# An antibody Fv against the acid stress protein IbaG

The target is the acid stress protein IbaG from Buchnera aphidicola; the sequence shown may be one domain of it.

Target sequence: MKLLHTEIKNILKNKLLLKEIIIKGFEKNIEIIAIGQIFLNLKQVQRQKIIYAPLMKYFENNDIHSICIEAYTLKEWSKIQKKM

Starting design, an antibody Fv numbered sequentially along each chain: VH: EVQLQQSGPELVQPGASVKISCKTSGYFFRVYLMHWVKQSHGKSLEWIGGIYPYNGETSYKQSFKDKATLTVDKSSSTAYMELNSLTSEDSAVYYCATGMNEYWGQGTLVTVSA VL: DILLTQSPAILSVSPGERVSFSCRASQSVGRNLHWFQQRINGSPRLLIEYATRRQSGIPSRFSGSGSGTDFTLTINSVESEDIADYYCQQSKRYPPTFGSGTKLEIK

A model of the two together, with the target as the first chain:
């Protein structure tokens, strides 16, 4: 796993109560899948803002070029895995 | 913008308790870990503990387990730290901080008079 | 607990000088070492996270280096606004711990 991926994962784990974090992508183009009950009853826009906020400084420093965020509750994630 | 506004200074007697508040605004309080830190005059910073506001889950440094109690009120976006059985060694500035200590309150001075 | 030892306790320099702050950990923390600035009457301010990553809004004259047990914060050319206490903090193991600090003074 790349150093940037490890740092992003640690930032999110240290700030949010998440069940699981999956970091994908290449170079400065990052994909994040975050799973946690903190997303319960929140719309996708709100969920994405929650994940994006602690990472904003990486865009300002040009450390991250693009980010794609998928945020799920445990139940939602379970359904997605079953359809795979 | 993100703000953490702590309650004002406290002058208390030994053996008393104090409850410090940390009112937050400008971010989604419920989802981010909140830390509390002690700084004795002219000394280093010492982590007291942390709380996840979503479910109230806490962790404490061992030396503070019987000294500090962390709580939150999600409806007012406010975190609290109660310090009990105060002694002169508890005189310090206490800070609340979000996440990776990125945003900090202004500090609350607690003075325990002899 | 992981002990962080900062040296020296006081640095006195003239404006424009290069200054380095040392932080040594009692056991390896990998890159989980962060640097804070605290000006008089101010709250701590995160400067560098994960040993080398300068936070947004922090001047480029600040840099961090090291891994494992030996870490350095450097100010390439000190300005008067840099007068402050500087602390290192590790986040590798619970409880998070801070160094004793280094005070930066202007001669």
């Amino acid at each position: 796993m790349k150093l940037l991926h490890t740092e992003i994962k640690n930032i999110l784990k240290n700030k949010l109560l998440l069940k699981e974090i999956i970091i994908k992508g290449f170079e400065k183009n990052i994909e994040i899948i975050a799973i946690g009950q903190i997303f319960l009853n929140l719309k996708q826009v709100q969920r994405q803002k929650i994940i994006y906020a602690p990472l904003m400084k990486y865009f300002e420093n040009n450390d991250i070029h693009s980010i794609c965020i998928e945020a799920y509750t445990l139940k939602e994630w379970s359904k997605i895995q079953k359809k795979m | 913008e993100v703000q953490l506004q702590q309650s004002g200074p406290e002058l208390v007697q030994p053996g008393a308790s104090v409850k410090i508040s940390c009112k937050t605004s400008g971010y989604f309080f419920r989802v981010y870990l909140m830390h509390w830190v002690k700084q004795s005059h002219g000394k280093s910073l010492e982590w007291i503990g942390g709380i996840y506001p979503y479910n109230g889950e806490t962790s404490y440094k061992q030396s503070f387990k019987d000294k500090a109690t962390l709580t939150v009120d999600k409806s007012s976006s406010t975190a609290y730290m109660e310090l009990n059985s105060l002694t002169s060694e508890d005189s310090a500035v206490y800070y609340c901080a979000t996440g990776m200590n990125e945003y900090w309150g202004q500090g609350t001075l607690v003075t325990v008079s002899a | 607990d992981i002990l962080l030892t900062q040296s020296p306790a006081i640095l006195s320099v003239s404006p424009g000088e290069r200054v380095s702050f040392s932080c040594r950990a009692s056991q390896s923390v990998g890159r989980n070492l962060h640097w804070f600035q605290q000006r008089i009457n101010g709250s701590p301010r995160l400067l560098i996270e994960y040993a080398t990553r300068r936070q947004s809004g922090i001047p480029s004259r600040f840099s961090g280096s090291g891994s494992g047990t030996d870490f350095t914060l450097t100010i390439n050319s000190v300005e008067s606004e840099d007068i402050a206490d500087y602390y290192c903090q590790q986040s590798k193991r619970y409880p998070p711990t801070f160094g004793s600090g280094t005070k930066l003074e202007i001669k």

Nothing here is measured: the complexes are computer models, and every effect on binding is predicted by scoring those modelled interfaces.

## Heavy-chain loops CDR-H1, CDR-H2 and CDR-H3

**Would you expect L33R, in heavy-chain CDR-H1, to loosen this binder's hold on the target?**

Prediction: No, L33R is expected to tighten it, and the design becomes the new baseline, meaning the best design so far. In the starting design, heavy-chain L33 pairs backbone to backbone with target K15 and rests its side chain against that lysine. R33 keeps the backbone pairing but not the side-chain contact. Nearby, heavy-chain Y32 moves off target K15, heavy-chain M100 moves off target N14, and heavy-chain E102 loses a salt bridge with target K57, while light-chain E49 now also lies against K57. These changes don't explain the gain, least of all with a positive arginine placed near a positive lysine.

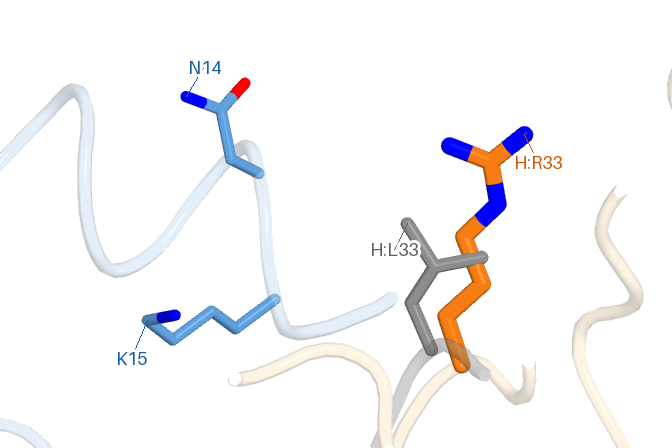
Heavy-chain L33R beside target N14 and K15, with the old side chain in gray, the new one in orange and the target's residues in blue. Each close-up shows one of several predicted models, with close polar atoms joined by dashes; the text follows the consensus of the predictions, so the two can differ.

**What is the binding consequence of the Y52F variant, in heavy-chain CDR-H2, for the target?**

Prediction: Enhanced binding for Y52F, which is carried forward as the baseline. Heavy-chain Y52 lies against target L16 and L17, and F52 covers the same two leucines. The only thing removed is the tyrosine's hydroxyl group. A likely reason for the gain is that a purely hydrophobic ring suits a leucine surface better than one carrying a polar group.

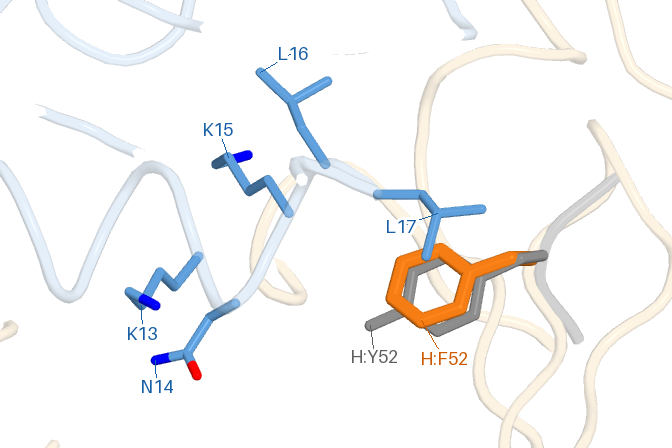
Heavy-chain Y52F beside target K13, N14, K15, L16 and L17.

**How does the pair E57Q, in heavy-chain CDR-H2, and N101F, in heavy-chain CDR-H3, change affinity for the target?**

Prediction: E57Q with N101F probably leaves it about unchanged, so the baseline stays as it was. Heavy-chain E57 sits at the rim, just grazing target L17, and Q57 does the same. Heavy-chain N101 has no lasting contact with the target, and neither does F101. Other contacts shift in both directions: heavy-chain Y32 regains target K15, heavy-chain M100 regains target N14 and light-chain Y50 bonds to target N10, but heavy-chain V31 leaves target I38 and heavy-chain G99 loses its backbone hydrogen bond to target K15. Two mutations in positions that hardly meet the target plausibly have little to offer, though the pair can't show what each does alone.

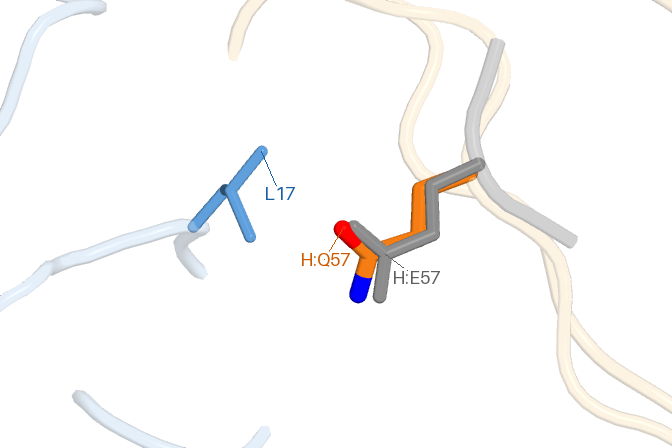
Heavy-chain E57Q beside target L17.

## The light-chain framework edge and CDR-L2

**I'm curious, and would appreciate your insight: does E49R, in the light-chain framework, leave the target bound more firmly than the baseline does?**

Prediction: No, E49R is expected to bind less firmly, and it is not kept. Light-chain E49 forms a salt bridge with target K57 and lies against it. R49 still lies against K57, reaches target Y58 as well, and hydrogen-bonds to the backbone of K57. Heavy-chain E102 also picks up a salt bridge with that lysine. The new contacts evidently don't compensate, and the probable reason is charge: the mutation trades an attraction to K57 for a repulsion.

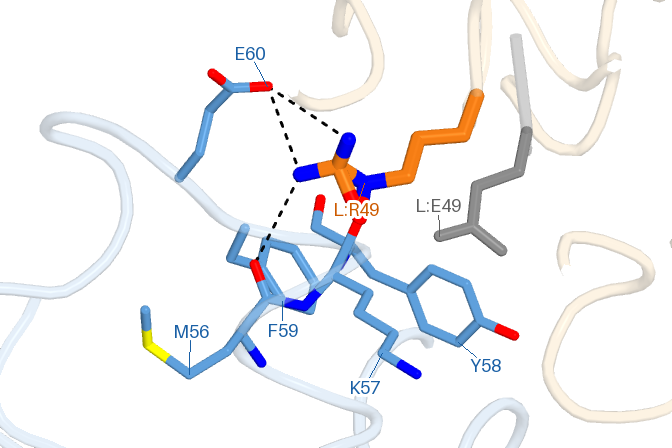
Light-chain E49R beside target M56, K57, Y58, F59 and E60.

**Is the T52R variant, in light-chain CDR-L2, a poorer binder of the target than the baseline?**

Prediction: No, T52R comes out as a roughly equivalent binder, and the baseline is unchanged. Light-chain T52 has no lasting contact with the target, and the much longer, charged R52 finds none either. The one difference nearby is a backbone hydrogen bond from light-chain R54 to target N61. A side chain that doesn't meet the target can probably be changed here at little cost.

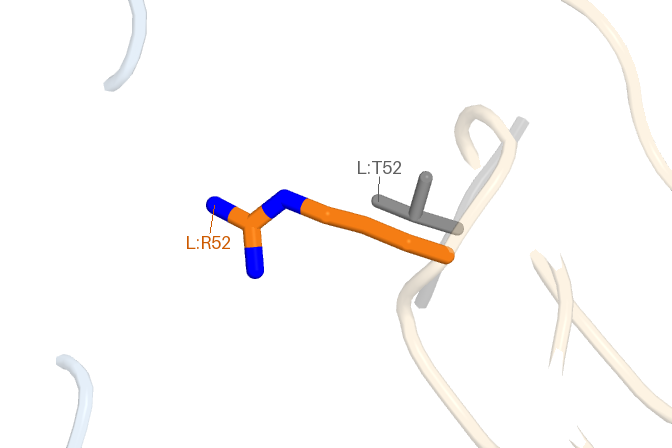
Light-chain T52R, with no target residue close enough to be drawn.

## CDR-H1 and CDR-L2 together

**Would a variant with R33T, in heavy-chain CDR-H1, and R53I, in light-chain CDR-L2, be a stronger or a weaker candidate for binding the target?**

Prediction: Weaker, it seems; R33T with R53I is set aside. Heavy-chain T33 keeps the backbone pairing with target K15 and also rests against that residue. The larger change is in the light chain. R53 forms salt bridges with target E7 and D63 and lies against target Y58, whereas I53 has only packing contacts, with target K57, Y58 and N61. New contacts appear elsewhere, a salt bridge from light-chain E49 to target K15 and a backbone hydrogen bond from light-chain S91 to target N14. Losing a positive charge that faces two acidic residues may well contribute, but the two mutations are not separated, so neither can be blamed alone.

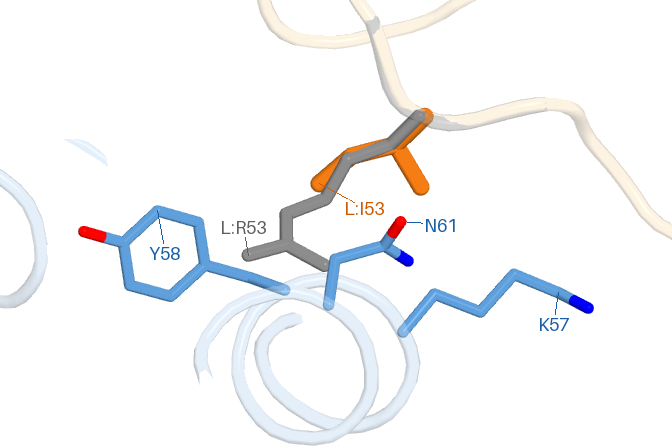
Light-chain R53I beside target K57, Y58 and N61, with the old binder laid onto the new pose.

## The hydrophobic contacts of CDR-H1 and CDR-H2

**Would you expect F52V, in heavy-chain CDR-H2, to loosen this binder's hold on the target?**

Prediction: Yes, F52V is expected to loosen it greatly, so F52 stays in the baseline. Heavy-chain F52 covers target L16 and L17, while V52 reaches only L17. Two salt bridges appear in the model, heavy-chain E102 with target K57 and light-chain E49 with target K15, yet the predicted loss remains large. Valine is hydrophobic too, so the likely shortfall is size: it is too small to cover both leucines.

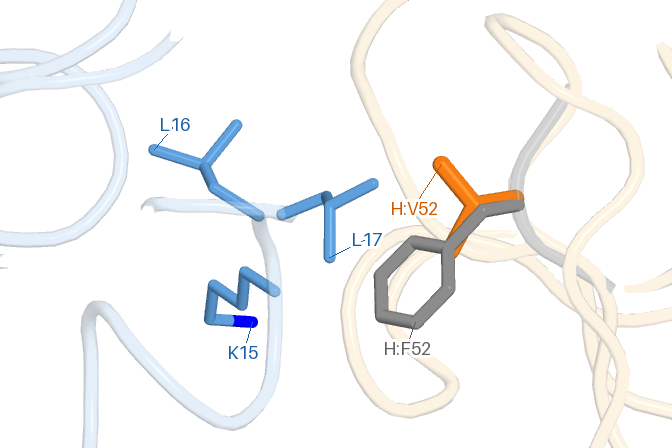
Heavy-chain F52V beside target K15, L16 and L17.

**What is the binding consequence of the Y32K variant, in heavy-chain CDR-H1, for the target?**

Prediction: Much reduced binding for Y32K, which is dropped. Heavy-chain Y32 lies against target L16 and I50, and its side chain hydrogen-bonds to the backbone of I50. With K32 the model finds no arrangement it can trust, so there are no new contacts to compare. A plausible reason is that a charged, flexible lysine is a poor substitute for an aromatic ring against leucine and isoleucine.

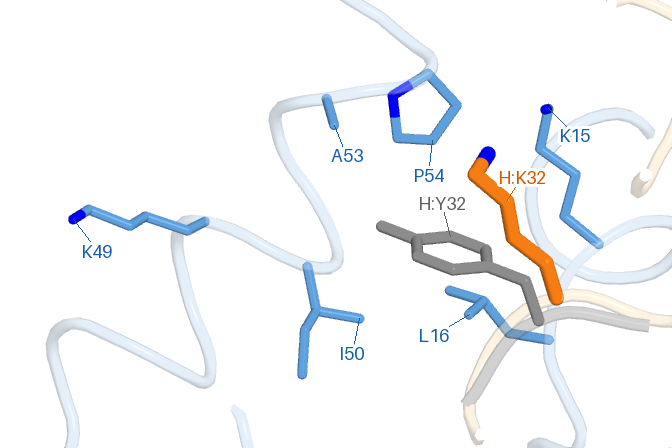
Heavy-chain Y32K beside target K15, L16, K49, I50, A53 and P54, with the variant laid onto the earlier design's pose.

**How does Y32D, at the same heavy-chain CDR-H1 position, change affinity for the target?**

Prediction: Y32D probably lowers it by a wide margin, and the baseline keeps its tyrosine. The contacts at stake are the same: the ring against target L16 and I50, and the side-chain hydrogen bond to the backbone of I50. Again the model gives no dependable placement for the variant. Aspartate is short and negatively charged, so it presumably can't replace the hydrophobic cover that the ring provides.

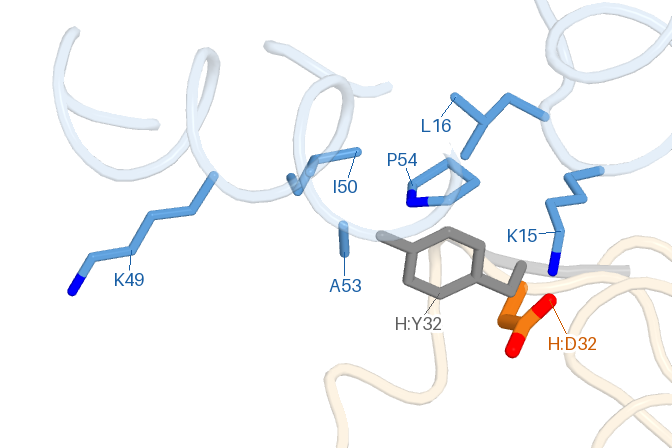
Heavy-chain Y32D beside target K15, L16, K49, I50, A53 and P54, with the variant laid onto the earlier design's pose.

**I'm curious, and would appreciate your insight: does F28D, in heavy-chain CDR-H1, leave the target bound more firmly than the baseline does?**

Prediction: No, F28D is expected to bind about as firmly, and the baseline stands. Heavy-chain F28 rests against target I50, and D28 only grazes it. Swapping a hydrophobic ring for a charge might look costly, but I50 is still covered by heavy-chain V31 and Y32 in the baseline. The contact made by F28 is probably a minor one.

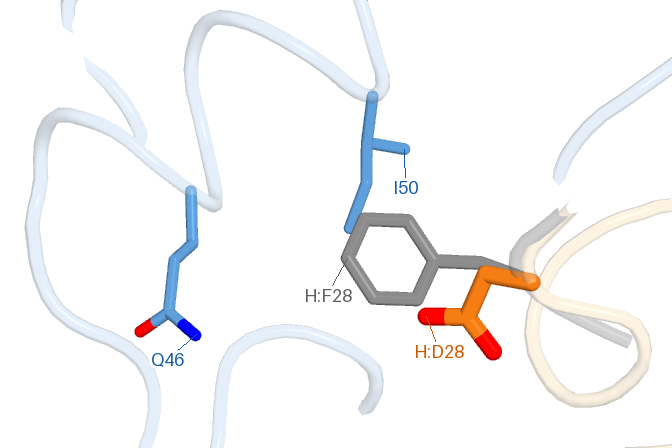
Heavy-chain F28D beside target Q46 and I50.

## Light-chain CDR-L1 and CDR-L2

**Is the variant with N32Y, in light-chain CDR-L1, and R54H, in light-chain CDR-L2, a poorer binder of the target than the baseline?**

Prediction: No, N32Y with R54H is the better binder by this estimate, and it becomes the baseline. Light-chain N32 has no lasting contact with the target, while Y32 lies against target N10. Light-chain R54 also lacks one, and H54 does little more than brush target N61. Around them, light-chain E49 hydrogen-bonds to target Y58, light-chain Y50 to target N10, and light-chain R53 to the backbone of target K2. The larger aromatic side chain at position 32 may help by adding contact, but the mutations arrive together and the credit can't be divided.

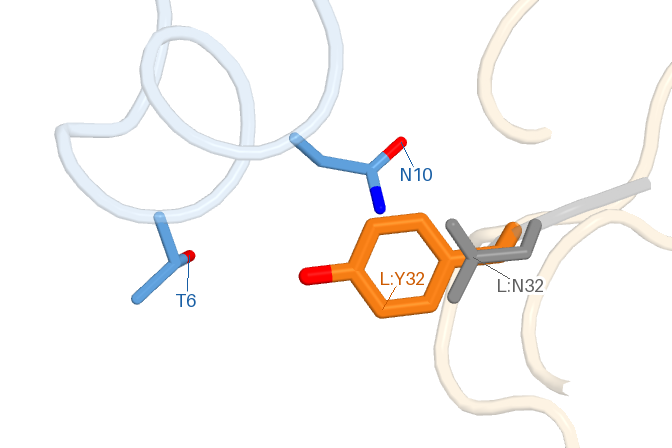
Light-chain N32Y beside target T6 and N10.

## CDR-H1 with the light-chain framework

**Would a variant with Y32M, in heavy-chain CDR-H1, and E49Y, in the light-chain framework, be a stronger or a weaker candidate for binding the target?**

Prediction: Far weaker, it seems, so Y32M with E49Y goes no further. In the baseline, heavy-chain Y32 touches target L16, I50 and P54 and hydrogen-bonds to the backbone of I50. Light-chain E49 forms a salt bridge with target K57 and a hydrogen bond to target Y58. The model can't place the altered complex reliably, so no replacement contacts can be read. Methionine is hydrophobic but not aromatic, and tyrosine lacks the negative charge that pairs with K57; either loss could matter, and this design doesn't say which does.

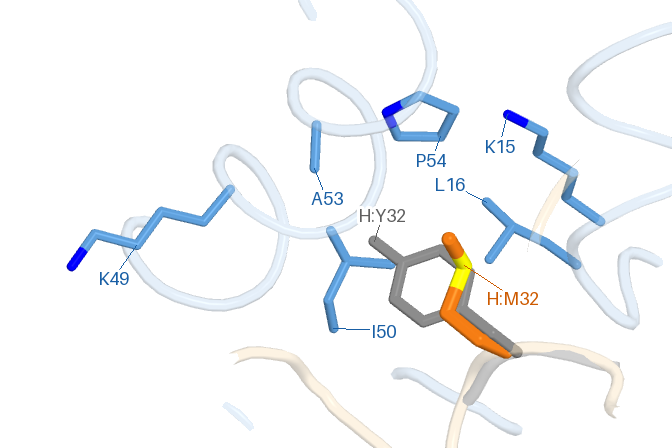
Heavy-chain Y32M beside target K15, L16, K49, I50, A53 and P54.

## Two positions within CDR-H1

**Would you expect F28R together with Y32L, both in heavy-chain CDR-H1, to loosen this binder's hold on the target?**

Prediction: Yes, F28R with Y32L is expected to loosen it severely, and the baseline is retained. Heavy-chain F28 lies against target Q46 and I50, and heavy-chain Y32 makes the contacts with target L16, I50 and P54 described above. No trustworthy pose emerges for the pair. Leucine keeps hydrophobic character but has neither the ring nor a polar group for the hydrogen bond, which may be part of the problem. F28R is not tested alone, so its share is unknown.

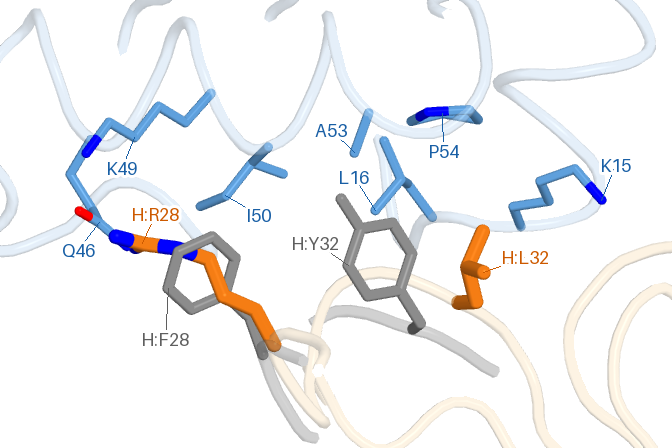
Heavy-chain F28R and Y32L beside target K15, L16, Q46, K49, I50, A53 and P54, with the variant laid onto the earlier design's pose.

## Light-chain loops CDR-L1, CDR-L2 and CDR-L3

**What is the binding consequence, for the target, of combining R31T, in light-chain CDR-L1, with T52R, in light-chain CDR-L2?**

Prediction: Enhanced binding for R31T with T52R, which becomes the baseline. Light-chain R31 forms a salt bridge with target E7; T31 hydrogen-bonds to E7 instead and lies against target L3. Light-chain T52 only skims target M1, and R52 has no lasting contact. Light-chain R53 gives up its contacts with target K2 and L3. T52R alone is about neutral in an earlier baseline, which hints that R31T matters more, but R31T is never isolated. The contacts don't clearly explain the gain, since a salt bridge is given up along the way.

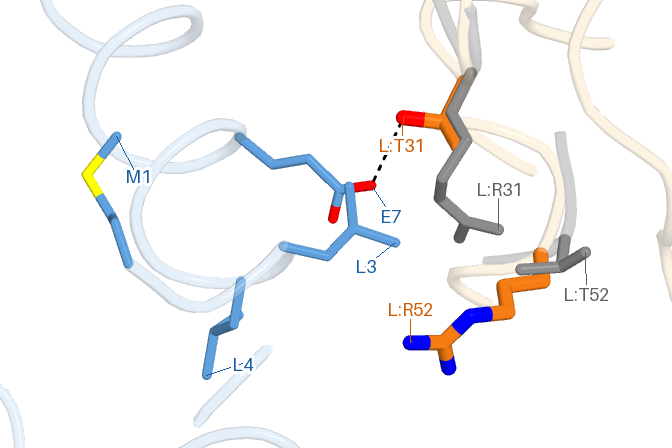
Light-chain R31T and T52R beside target M1, L3, L4 and E7.

**How does K92Q, in light-chain CDR-L3, change affinity for the target?**

Prediction: K92Q probably leaves it about unchanged, and the baseline stays. Light-chain K92 has no lasting contact with the target, and Q92 has none either. Removing a positive charge that meets nothing on the target plausibly makes little difference.

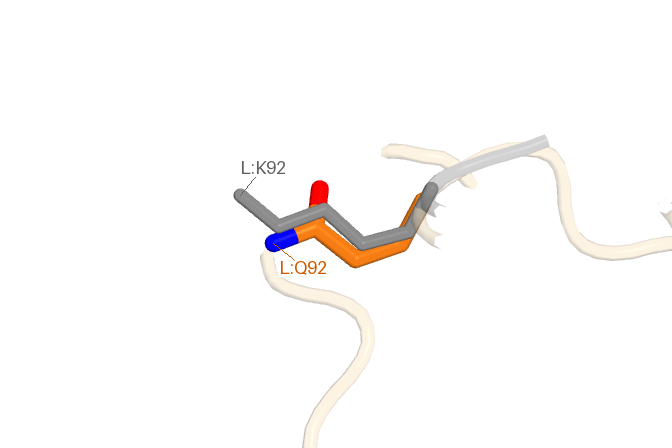
Light-chain K92Q, with no target residue close enough to be drawn.

## The whole interface

The best design overall carries heavy-chain L33R and Y52F and light-chain R31T, N32Y, T52R and R54H, and it is predicted to bind far better than the starting design.

Best design: VH: EVQLQQSGPELVQPGASVKISCKTSGYFFRVYRMHWVKQSHGKSLEWIGGIFPYNGETSYKQSFKDKATLTVDKSSSTAYMELNSLTSEDSAVYYCATGMNEYWGQGTLVTVSA VL: DILLTQSPAILSVSPGERVSFSCRASQSVGTYLHWFQQRINGSPRLLIEYARRHQSGIPSRFSGSGSGTDFTLTINSVESEDIADYYCQQSKRYPPTFGSGTKLEIK

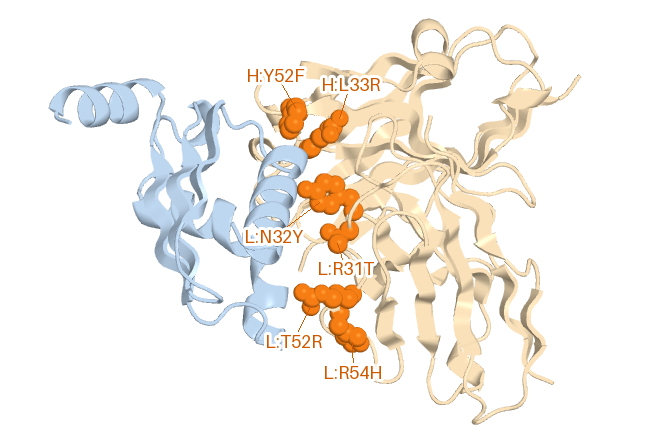
The whole final complex, with the target in pale blue, the binder in pale orange and the side chains that differ from the start as orange spheres.

**What does this target want from a binder?**

The predictions favor an aromatic, hydrophobic heavy-chain surface over target L16, L17 and I50. Heavy-chain position 32 is the most demanding: keep tyrosine, which covers L16 and I50 and bonds to the I50 backbone. Lysine and aspartate each fare far worse there alone, and methionine and leucine do so in company with other mutations. At heavy-chain position 52, phenylalanine is favored over tyrosine, and valine appears too small. Heavy-chain position 28 is more forgiving, at least of aspartate.

The light chain faces charged residues, and there the predictions favor matching opposites. Keep a negative side chain at light-chain position 49, opposite target K57, and avoid arginine there. A positive one at light-chain position 53, opposite target E7 and D63, looks sensible, though its replacement is tested only alongside another mutation.

Some gains are worth keeping without a firm explanation. Arginine at heavy-chain position 33 is favored over leucine for no reason the contacts reveal. In the light chain, Y32 with H54, and T31 with R52, are supported as pairs rather than one by one. Changes at positions that don't meet the target, such as light-chain 52 and 92, are predicted to matter little on their own, so effort is better spent where the side chains touch.